# Tuning a minibinder against a Spirochaetota transcriptional repressor

The target is a transcriptional repressor from Spirochaetota, or possibly one domain of it.

Target sequence: MTKARKAVLEVLRTAERPLSASEISSLVSHCCDPVTIYRTLHYLEDKGLADSFVLHCTEHGTERYFTLLAPGEASFAHHHWFHCEHCHQFIDLGDCRIGTLVDAYQEELGIRVTGHTLYLTGVCPACSSVGGNGQEHDHRGHKSQSE

Starting binder, 76 residues: QFIERFFRKLPEDIKELFDDDDDLEIILYFFMEFFPDIDGEELVEITLRFLARYFKDPEDLEKFREIIERIYDELQ

Predicted structure:
């Protein structure tokens, strides 16, 4: 197993949230150049160990974010994520839950679905409660009730 | 290291089912090293379910299951 593949897996495992390709590259810059890191991320996606989505963030710009498979309620699967438009934190939505929808499209249209991309954006509970009252609030440590 | 010992015990004809030698090693590394809180028998089942995509013949998957279970028991 290559040094780059091991390093990227360990960084993504430790983060417990989506990381952008630039964040990953910075965290492993001691052992691997950016081209090798992008190839490694693509390899992990091709093997089904990682998933990605492109996110536009007003603070950080548009980047591709990566996550690993994680334990879920049913099995190991990719998780879906919510991104708060105001505080820019991520909330884990848990197991992929669109299987029934995918099955319906396959049956109705005769297509074979081999992948999908899904993330949600919006306003987290902490940011929602501030919009009607105060000018500032502490986003640290808030937890979502969603999903 | 557990994974190195595990991979060394695999038959060559099983390793040859995968186009890249690293594919099997990295999948085993991911499931068997990153989740110490999951029961070993459950972890083997999860790993096999993930690997089922690489087998077209159910008999090959069952042979692979028997080999994986034997090696896992030997290395505990």
């Amino acid at each position: 197993m290559t040094k780059a593949r091991k390093a990227v897996l360990e960084v993504l495992r430790t983060a417990e949230r989506p990381l952008s390709a630039s964040e990953i590259s910075s965290l492993v810059s001691h052992c691997c150049d950016p081209v090798t890191i992008y190839r490694t991320l693509h390899y992990l996606e091709d093997k089904g160990l990682a998933d990605s989505f492109v996110l536009h963030c007003t603070e950080h710009g548009t980047e591709r974010y990566f996550t690993l498979l994680a334990p879920g309620e049913a099995s190991f699967a990719h998780h879906h994520w919510f991104h708060c438009e105001h505080c820019h934190q991520f909330i884990d939505l848990g197991d992929c839950r669109i299987g029934t929808l995918v099955d319906a499209y396959q049956e109705e249209l005769g297509i074979r679905v081999t992948g999908h991309t899904l993330y949600l954006t919006g306003v987290c509970p902490a940011c929602s409660s501030v919009g009607g009252n105060g000018q500032e609030h502490d986003h640290r440590g808030h937890k979502s009730q969603s999903e | 290291q557990f994974i190195e010992r595990f991979f060394r015990k695999l038959p060559e004809d099983i390793k040859e089912l995968f186009d890249d030698d690293d594919d099997l090693e990295i999948i085993l590394y991911f499931f068997m090293e990153f989740f110490p809180d999951i029961d070993g028998e459950e972890l083997v089942e999860i790993t096999l379910r993930f690997l089922a995509r690489y087998f077209k013949d159910p008999e090959d998957l069952e042979k692979f299951r028997e080999i994986i279970e034997r090696i896992y028991d030997e290395l505990q």

All structures and effects of sequence changes described here were predicted by computation, not measured.

## Design 1: D20Y and F30Y

The predicted effect of D20Y and F30Y on affinity was detrimental. Tyr20 found no steady partner. Tyr30, in the binder's second helix, kept phenylalanine's contacts with target Leu49, Leu68 and Leu69 and added a hydrogen bond to the Leu69 backbone. But the pose shifted, and binder Asp22 lost its salt bridge to target Arg5.

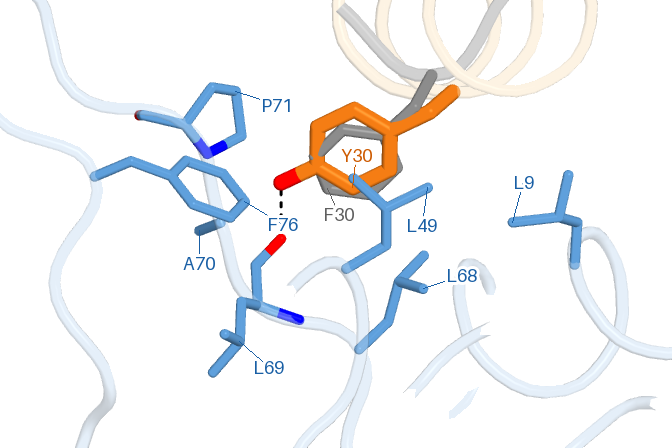
F30Y near target Leu49, Leu68 and Leu69, with the old side chain gray, the new one orange and target residues blue. Only one of the repeated predictions is pictured each time, with dashes for its possible hydrogen bonds; the description keeps to bonds found in a majority of the models.

## Design 2: D22M, F35L and R49L

Carrying D22M, F35L and R49L, the binder was predicted to bind far more weakly, with no reliable placement on the target. Methionine could not replace Asp22's salt bridge to target Arg5, and leucine offered less surface than Phe35 had laid against target Pro71 and Phe76. Either may have mattered.

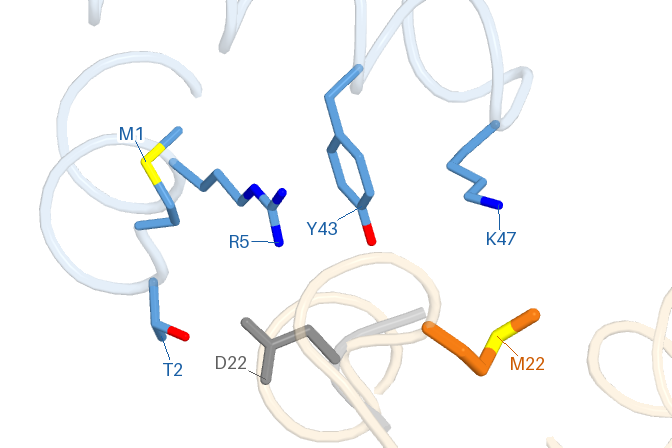
D22M near target Met1, Thr2 and Arg5.

## Design 3: D22E and F30V

With D22E and F30V, predicted binding went down, and the binder's position became uncertain. Glutamate preserved the charge that paired with target Arg5 but lengthened the side chain, while valine was probably too short to reach the target leucines as Phe30 had.

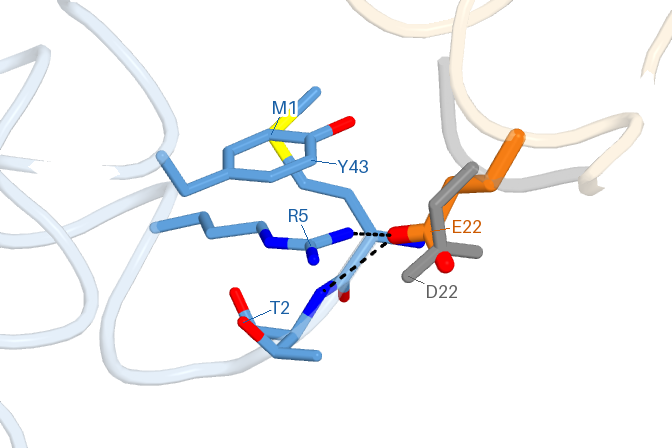
D22E near target Met1, Thr2 and Arg5.

## Design 4: F35Y and I46Y

F35Y and I46Y had a beneficial effect on predicted affinity. Both original residues had leaned on target Phe76. In a shifted pose, the binder's loop residue Tyr35 hydrogen-bonded to the target's Pro71 backbone, and Tyr46, in the third helix, rested against target Gly72 and Glu73. Tyrosine may suit this loop by combining a flat ring with a hydroxyl for exposed backbone. Binder Asp19 also gained a salt bridge to target Lys47. This became the working design.

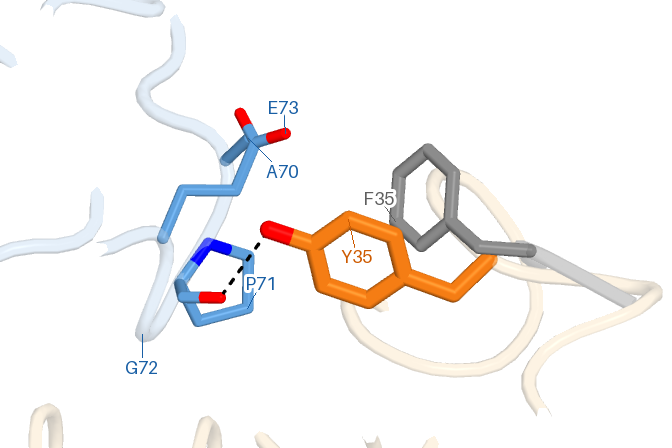
F35Y near target Ala70, Pro71, Gly72 and Glu73, with the old binder laid onto the new pose.

## Design 5: E25D and F30D

Given E25D and F30D, the binder was expected to bind much more weakly than the working design, and no convincing pose emerged. Glu25 had touched target Met1, while Phe30 had nestled among target Leu9, Leu44, Leu49, Leu68 and Pro71. Burying a charge in that oily patch was the likelier problem.

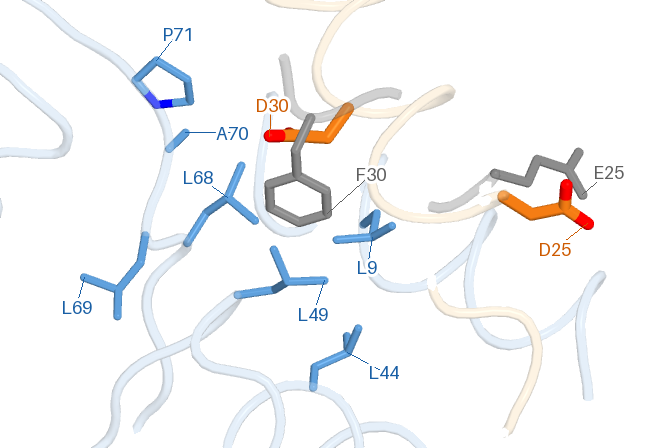
F30D and E25D, with target Leu9, Leu44, Leu49, Leu68 and Pro71.

## Design 6: D22L, I26W and Y46N

D22L, I26W and Y46N sent predicted binding sharply down, leaving no dependable pose. Leucine removed the charge facing target Arg5, tryptophan added bulk where Ile26 had met target Met1 and Tyr43, and asparagine took away the ring beside target Gly72. Their separate costs were unknown.

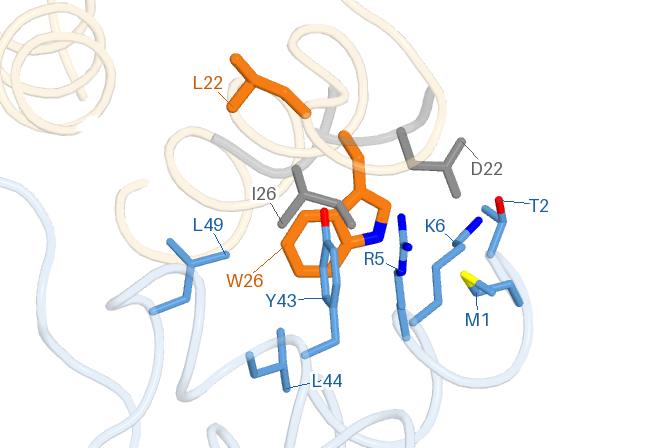
I26W and D22L near target Met1, Arg5 and Tyr43.

## Design 7: Y29F, F30Y and Y54F

The modelled effect of Y29F, F30Y and Y54F on affinity was strongly detrimental. Binder residue 29 lost touch with target Met1, while Phe54 settled against target Lys47. Tyr30 again bonded to the target's Leu69 backbone but gave up Leu9, Leu44 and Leu68, suggesting that its hydroxyl came at the expense of hydrophobic packing.

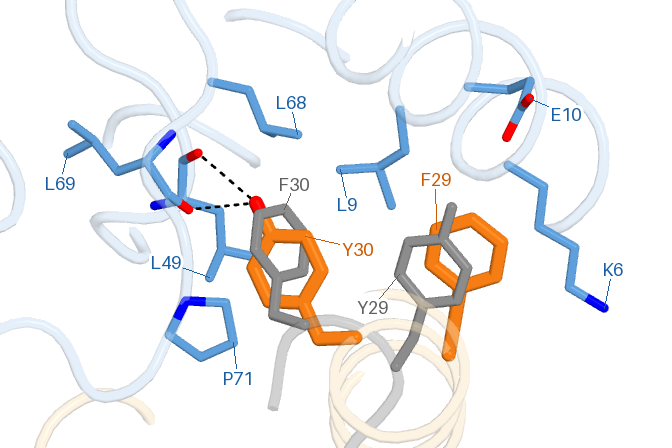
F30Y and Y29F near target Leu9, Leu49, Leu69 and Pro71.

## Design 8: D23E and F31L

With D23E and F31L, the binder formed a weaker predicted interaction than the working design. Glu23 kept the salt bridge to target Lys47 but lost aspartate's hydrogen bond to target Tyr43, perhaps through its extra length. Binder residue 31 traded target Pro71 for Phe76, and Phe30 lost some packing too.

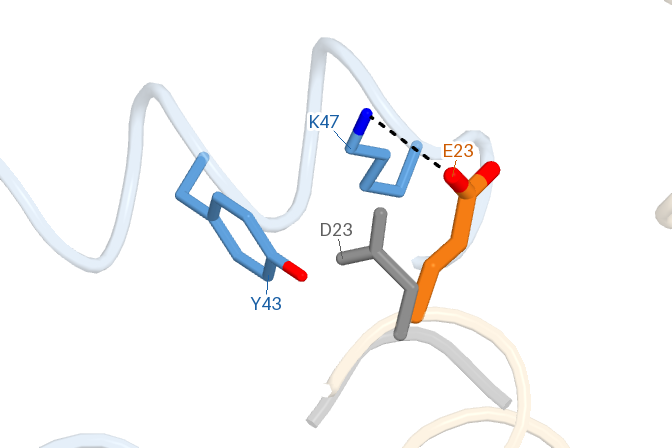
D23E beside target Tyr43 and Lys47.

## Design 9: P11F, E33V and Y54Q

P11F, E33V and Y54Q raised predicted binding. Where Tyr54 had only grazed target Lys47, glutamine's amide hydrogen-bonded to its backbone. Binder residue 11 had no steady contact before or after, and Val33 gave up glutamate's salt bridge to target Arg13. The new bond was a plausible contributor, though untested alone. All three changes joined the working design.

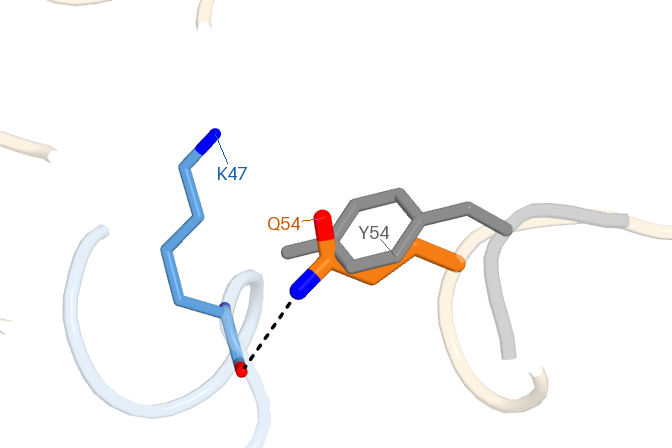
Y54Q beside target Lys47.

## Design 10: D22E and D73R

D22E and D73R were detrimental to computed affinity. Binder residue 73 stayed clear of the target. Glu22 retained the salt bridge to target Arg5 and the hydrogen bond to the Thr2 backbone, but lost the one to Met1. Aspartate's shorter reach seemed to fit the start of the target chain better.

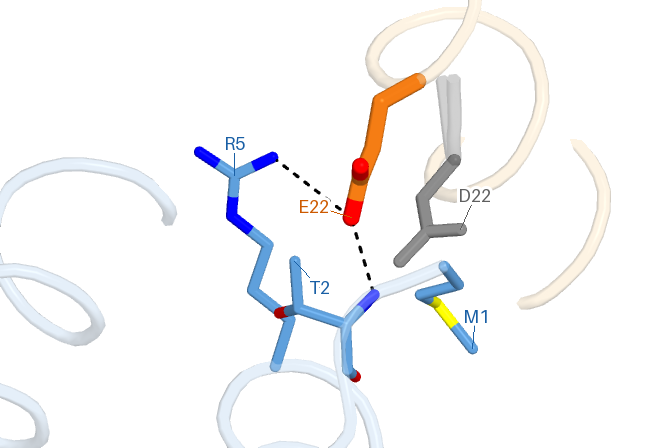
D22E beside target Met1, Thr2 and Arg5.

## Design 11: D22E, I26F and F31L

Bearing D22E, I26F and F31L, the binder was predicted to hold the target far more weakly. Leu31 still met target Pro71, and Phe26 reached beyond isoleucine's contacts to target Arg5, Leu9, Leu44 and Leu49. Yet Glu22 scarcely met the target, and binder Asp19 and Asp20 lost their salt bridges. The larger ring may have displaced this acidic stretch.

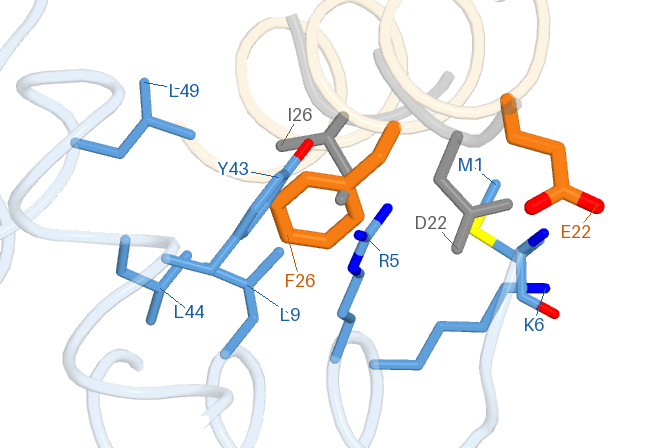
I26F and D22E near target Met1, Arg5, Leu9 and Tyr43.

## Design 12: F31K and R49Q

After F31K and R49Q, predicted binding fell steeply and the binder could not be placed reliably. Lysine put a charge where Phe31 had lain against target Pro71, probably a poor match for that nonpolar ring. Glutamine shortened the side chain that had touched target Gly72.

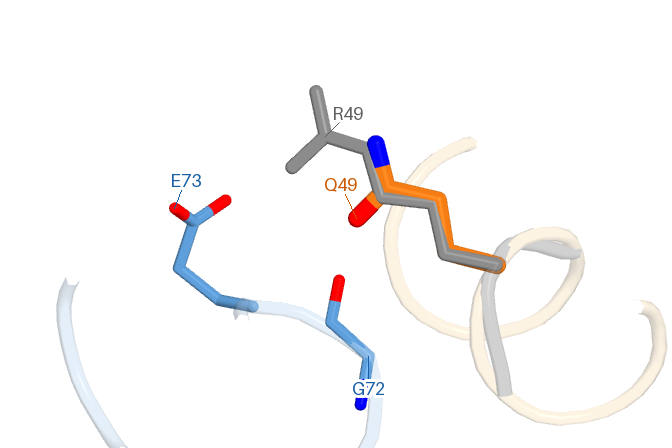
R49Q near target Gly72 and Glu73, with the variant laid onto the earlier design's pose.

## Design 13: F30L, R49Y and F50I

The expected effect of F30L, R49Y and F50I on affinity was a large loss. Tyr49 stayed against target Gly72, but Leu30 no longer reached target Leu44, and Ile50 lost target Leu49. Binder Gln54's bond to the target backbone also disappeared. Hydrophobicity alone apparently could not replace the two aromatic rings.

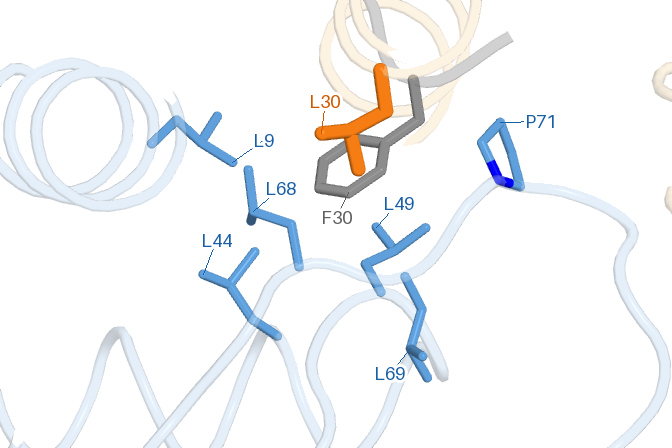
F30L among target Leu9, Leu44, Leu49, Leu68 and Pro71.

## Design 14: D23E and Y35T

Carrying D23E and Y35T, the binder had a much weaker predicted interaction and no trustworthy pose. Asp23 had engaged target Tyr43 and Lys47, and glutamate again altered that reach. Threonine kept a hydroxyl but was probably too short to copy Tyr35's packing and hydrogen bond at target Pro71.

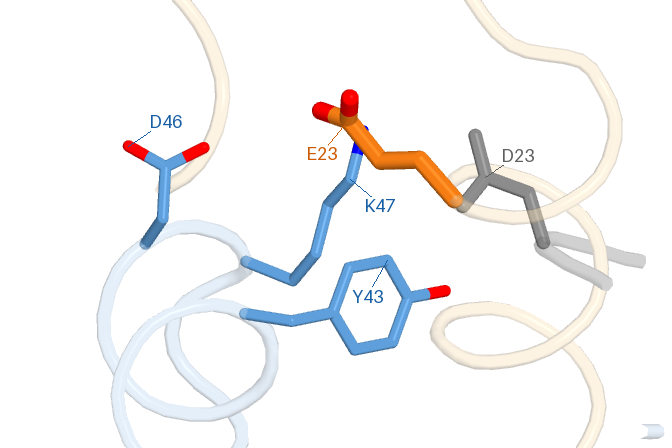
D23E near target Tyr43 and Lys47, with the variant laid onto the earlier design's pose.

## Design 15: D22H, Y46E and R49V

D22H, Y46E and R49V drove predicted binding far down, with the pose unresolved. Histidine lacked Asp22's negative charge for target Arg5. Binder Tyr46 and Arg49 had both lain against target Gly72, and an acid at position 46 may also have been unwelcome near target Glu73.

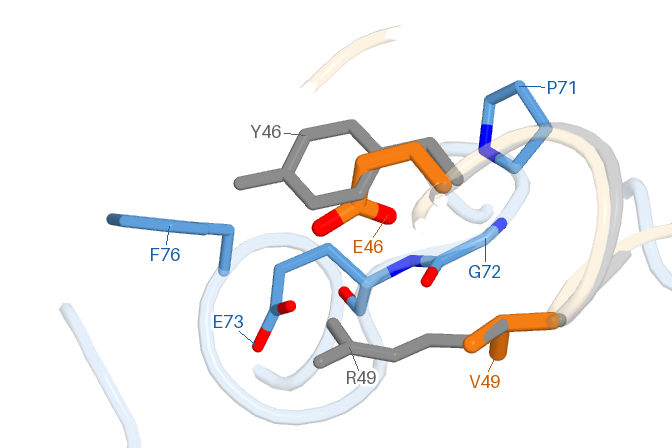
R49V and Y46E near target Pro71, Gly72 and Glu73, with the variant laid onto the earlier design's pose.

## Design 16: E25A and M32A

E25A and M32A benefited predicted affinity. Ala25 gave up glutamate's hydrogen bond to the target's Met1 backbone, and binder residue 32 had no steady contact either way. Elsewhere, binder Ile27 reached target Pro71 and binder Arg53 bonded to the target's Glu73 backbone. Alanine favors helices, which may have helped, but the changed residues' own contacts did not explain the gain. Both changes were kept.

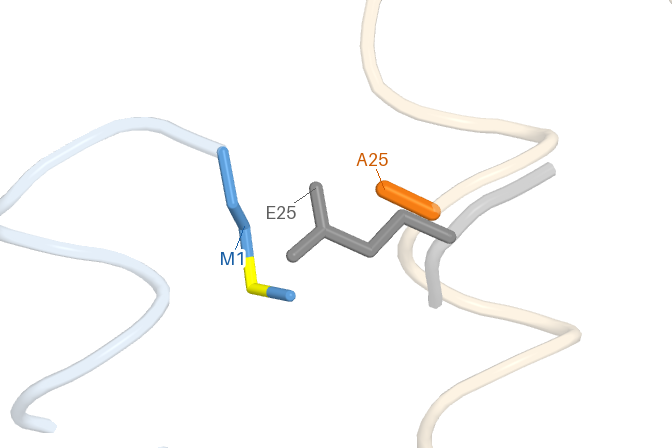
E25A beside target Met1.

## Design 17: E16P, I26F and V44A

With E16P, I26F and V44A, the binder's modelled interaction was far weaker than the working design's. Binder positions 16 and 44 had no steady target contact. Phe26 again spread onto the target's leucines, the pose shifted, and binder Asp19 and Asp20 lost their salt bridges to target Lys47 and Arg5. Seeing this twice cast suspicion on the bulky ring.

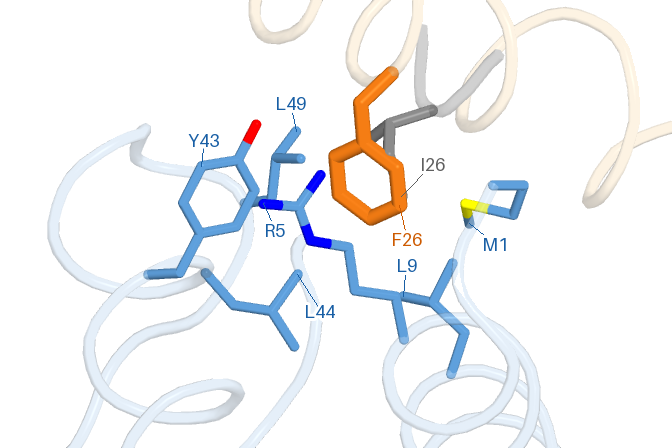
I26F among target Met1, Arg5, Leu9, Tyr43, Leu44 and Leu49.

## What this target wants from a binder

Design 16 was the best overall, with a confidently modelled interface and far better predicted binding than the start. It carried P11F, E25A, M32A, E33V, F35Y, I46Y and Y54Q.

Final binder: QFIERFFRKLFEDIKELFDDDDDLAIILYFFAVFYPDIDGEELVEYTLRFLARQFKDPEDLEKFREIIERIYDELQ

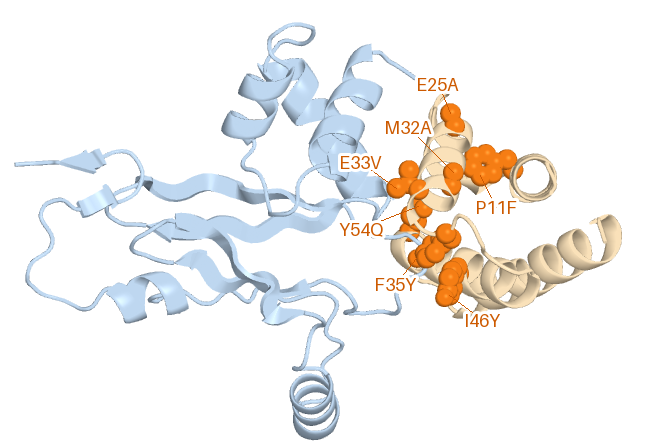
The final complex, with the target pale blue, the binder pale orange and side chains that differ from the start as orange spheres.

Changes always came in groups, so lessons about single positions remain inferences.

The predictions favor short acids facing the target's basic residues: binder Asp20 and Asp22 at Arg5, and Asp19 and Asp23 at Lys47. Asp22 also bonded to the target's Met1 and Thr2 backbone, and Asp23 to Tyr43.

They favor aromatic rings on the hydrophobic patch, with binder Phe30 among target Leu9, Leu44, Leu49, Leu68 and Pro71, and binder Phe31 and Phe50 also against Pro71. Nearby, position 26 did best with the modest bulk of isoleucine.

Along the target's Ala70 to Ala74 loop, they favor side chains that can pack and reach exposed backbone. Binder Tyr35, Arg49 and Arg53 did both, while Tyr46 added packing. Binder Gln54 made a similar backbone bond at target Lys47.

The predictions argue against replacing the binder's Asp22 or Asp23, even with glutamate, enlarging Ile26, or putting smaller or more polar residues at 30 and 31. Extra contacts at one position repeatedly came with weaker predicted binding when established ones were lost around it.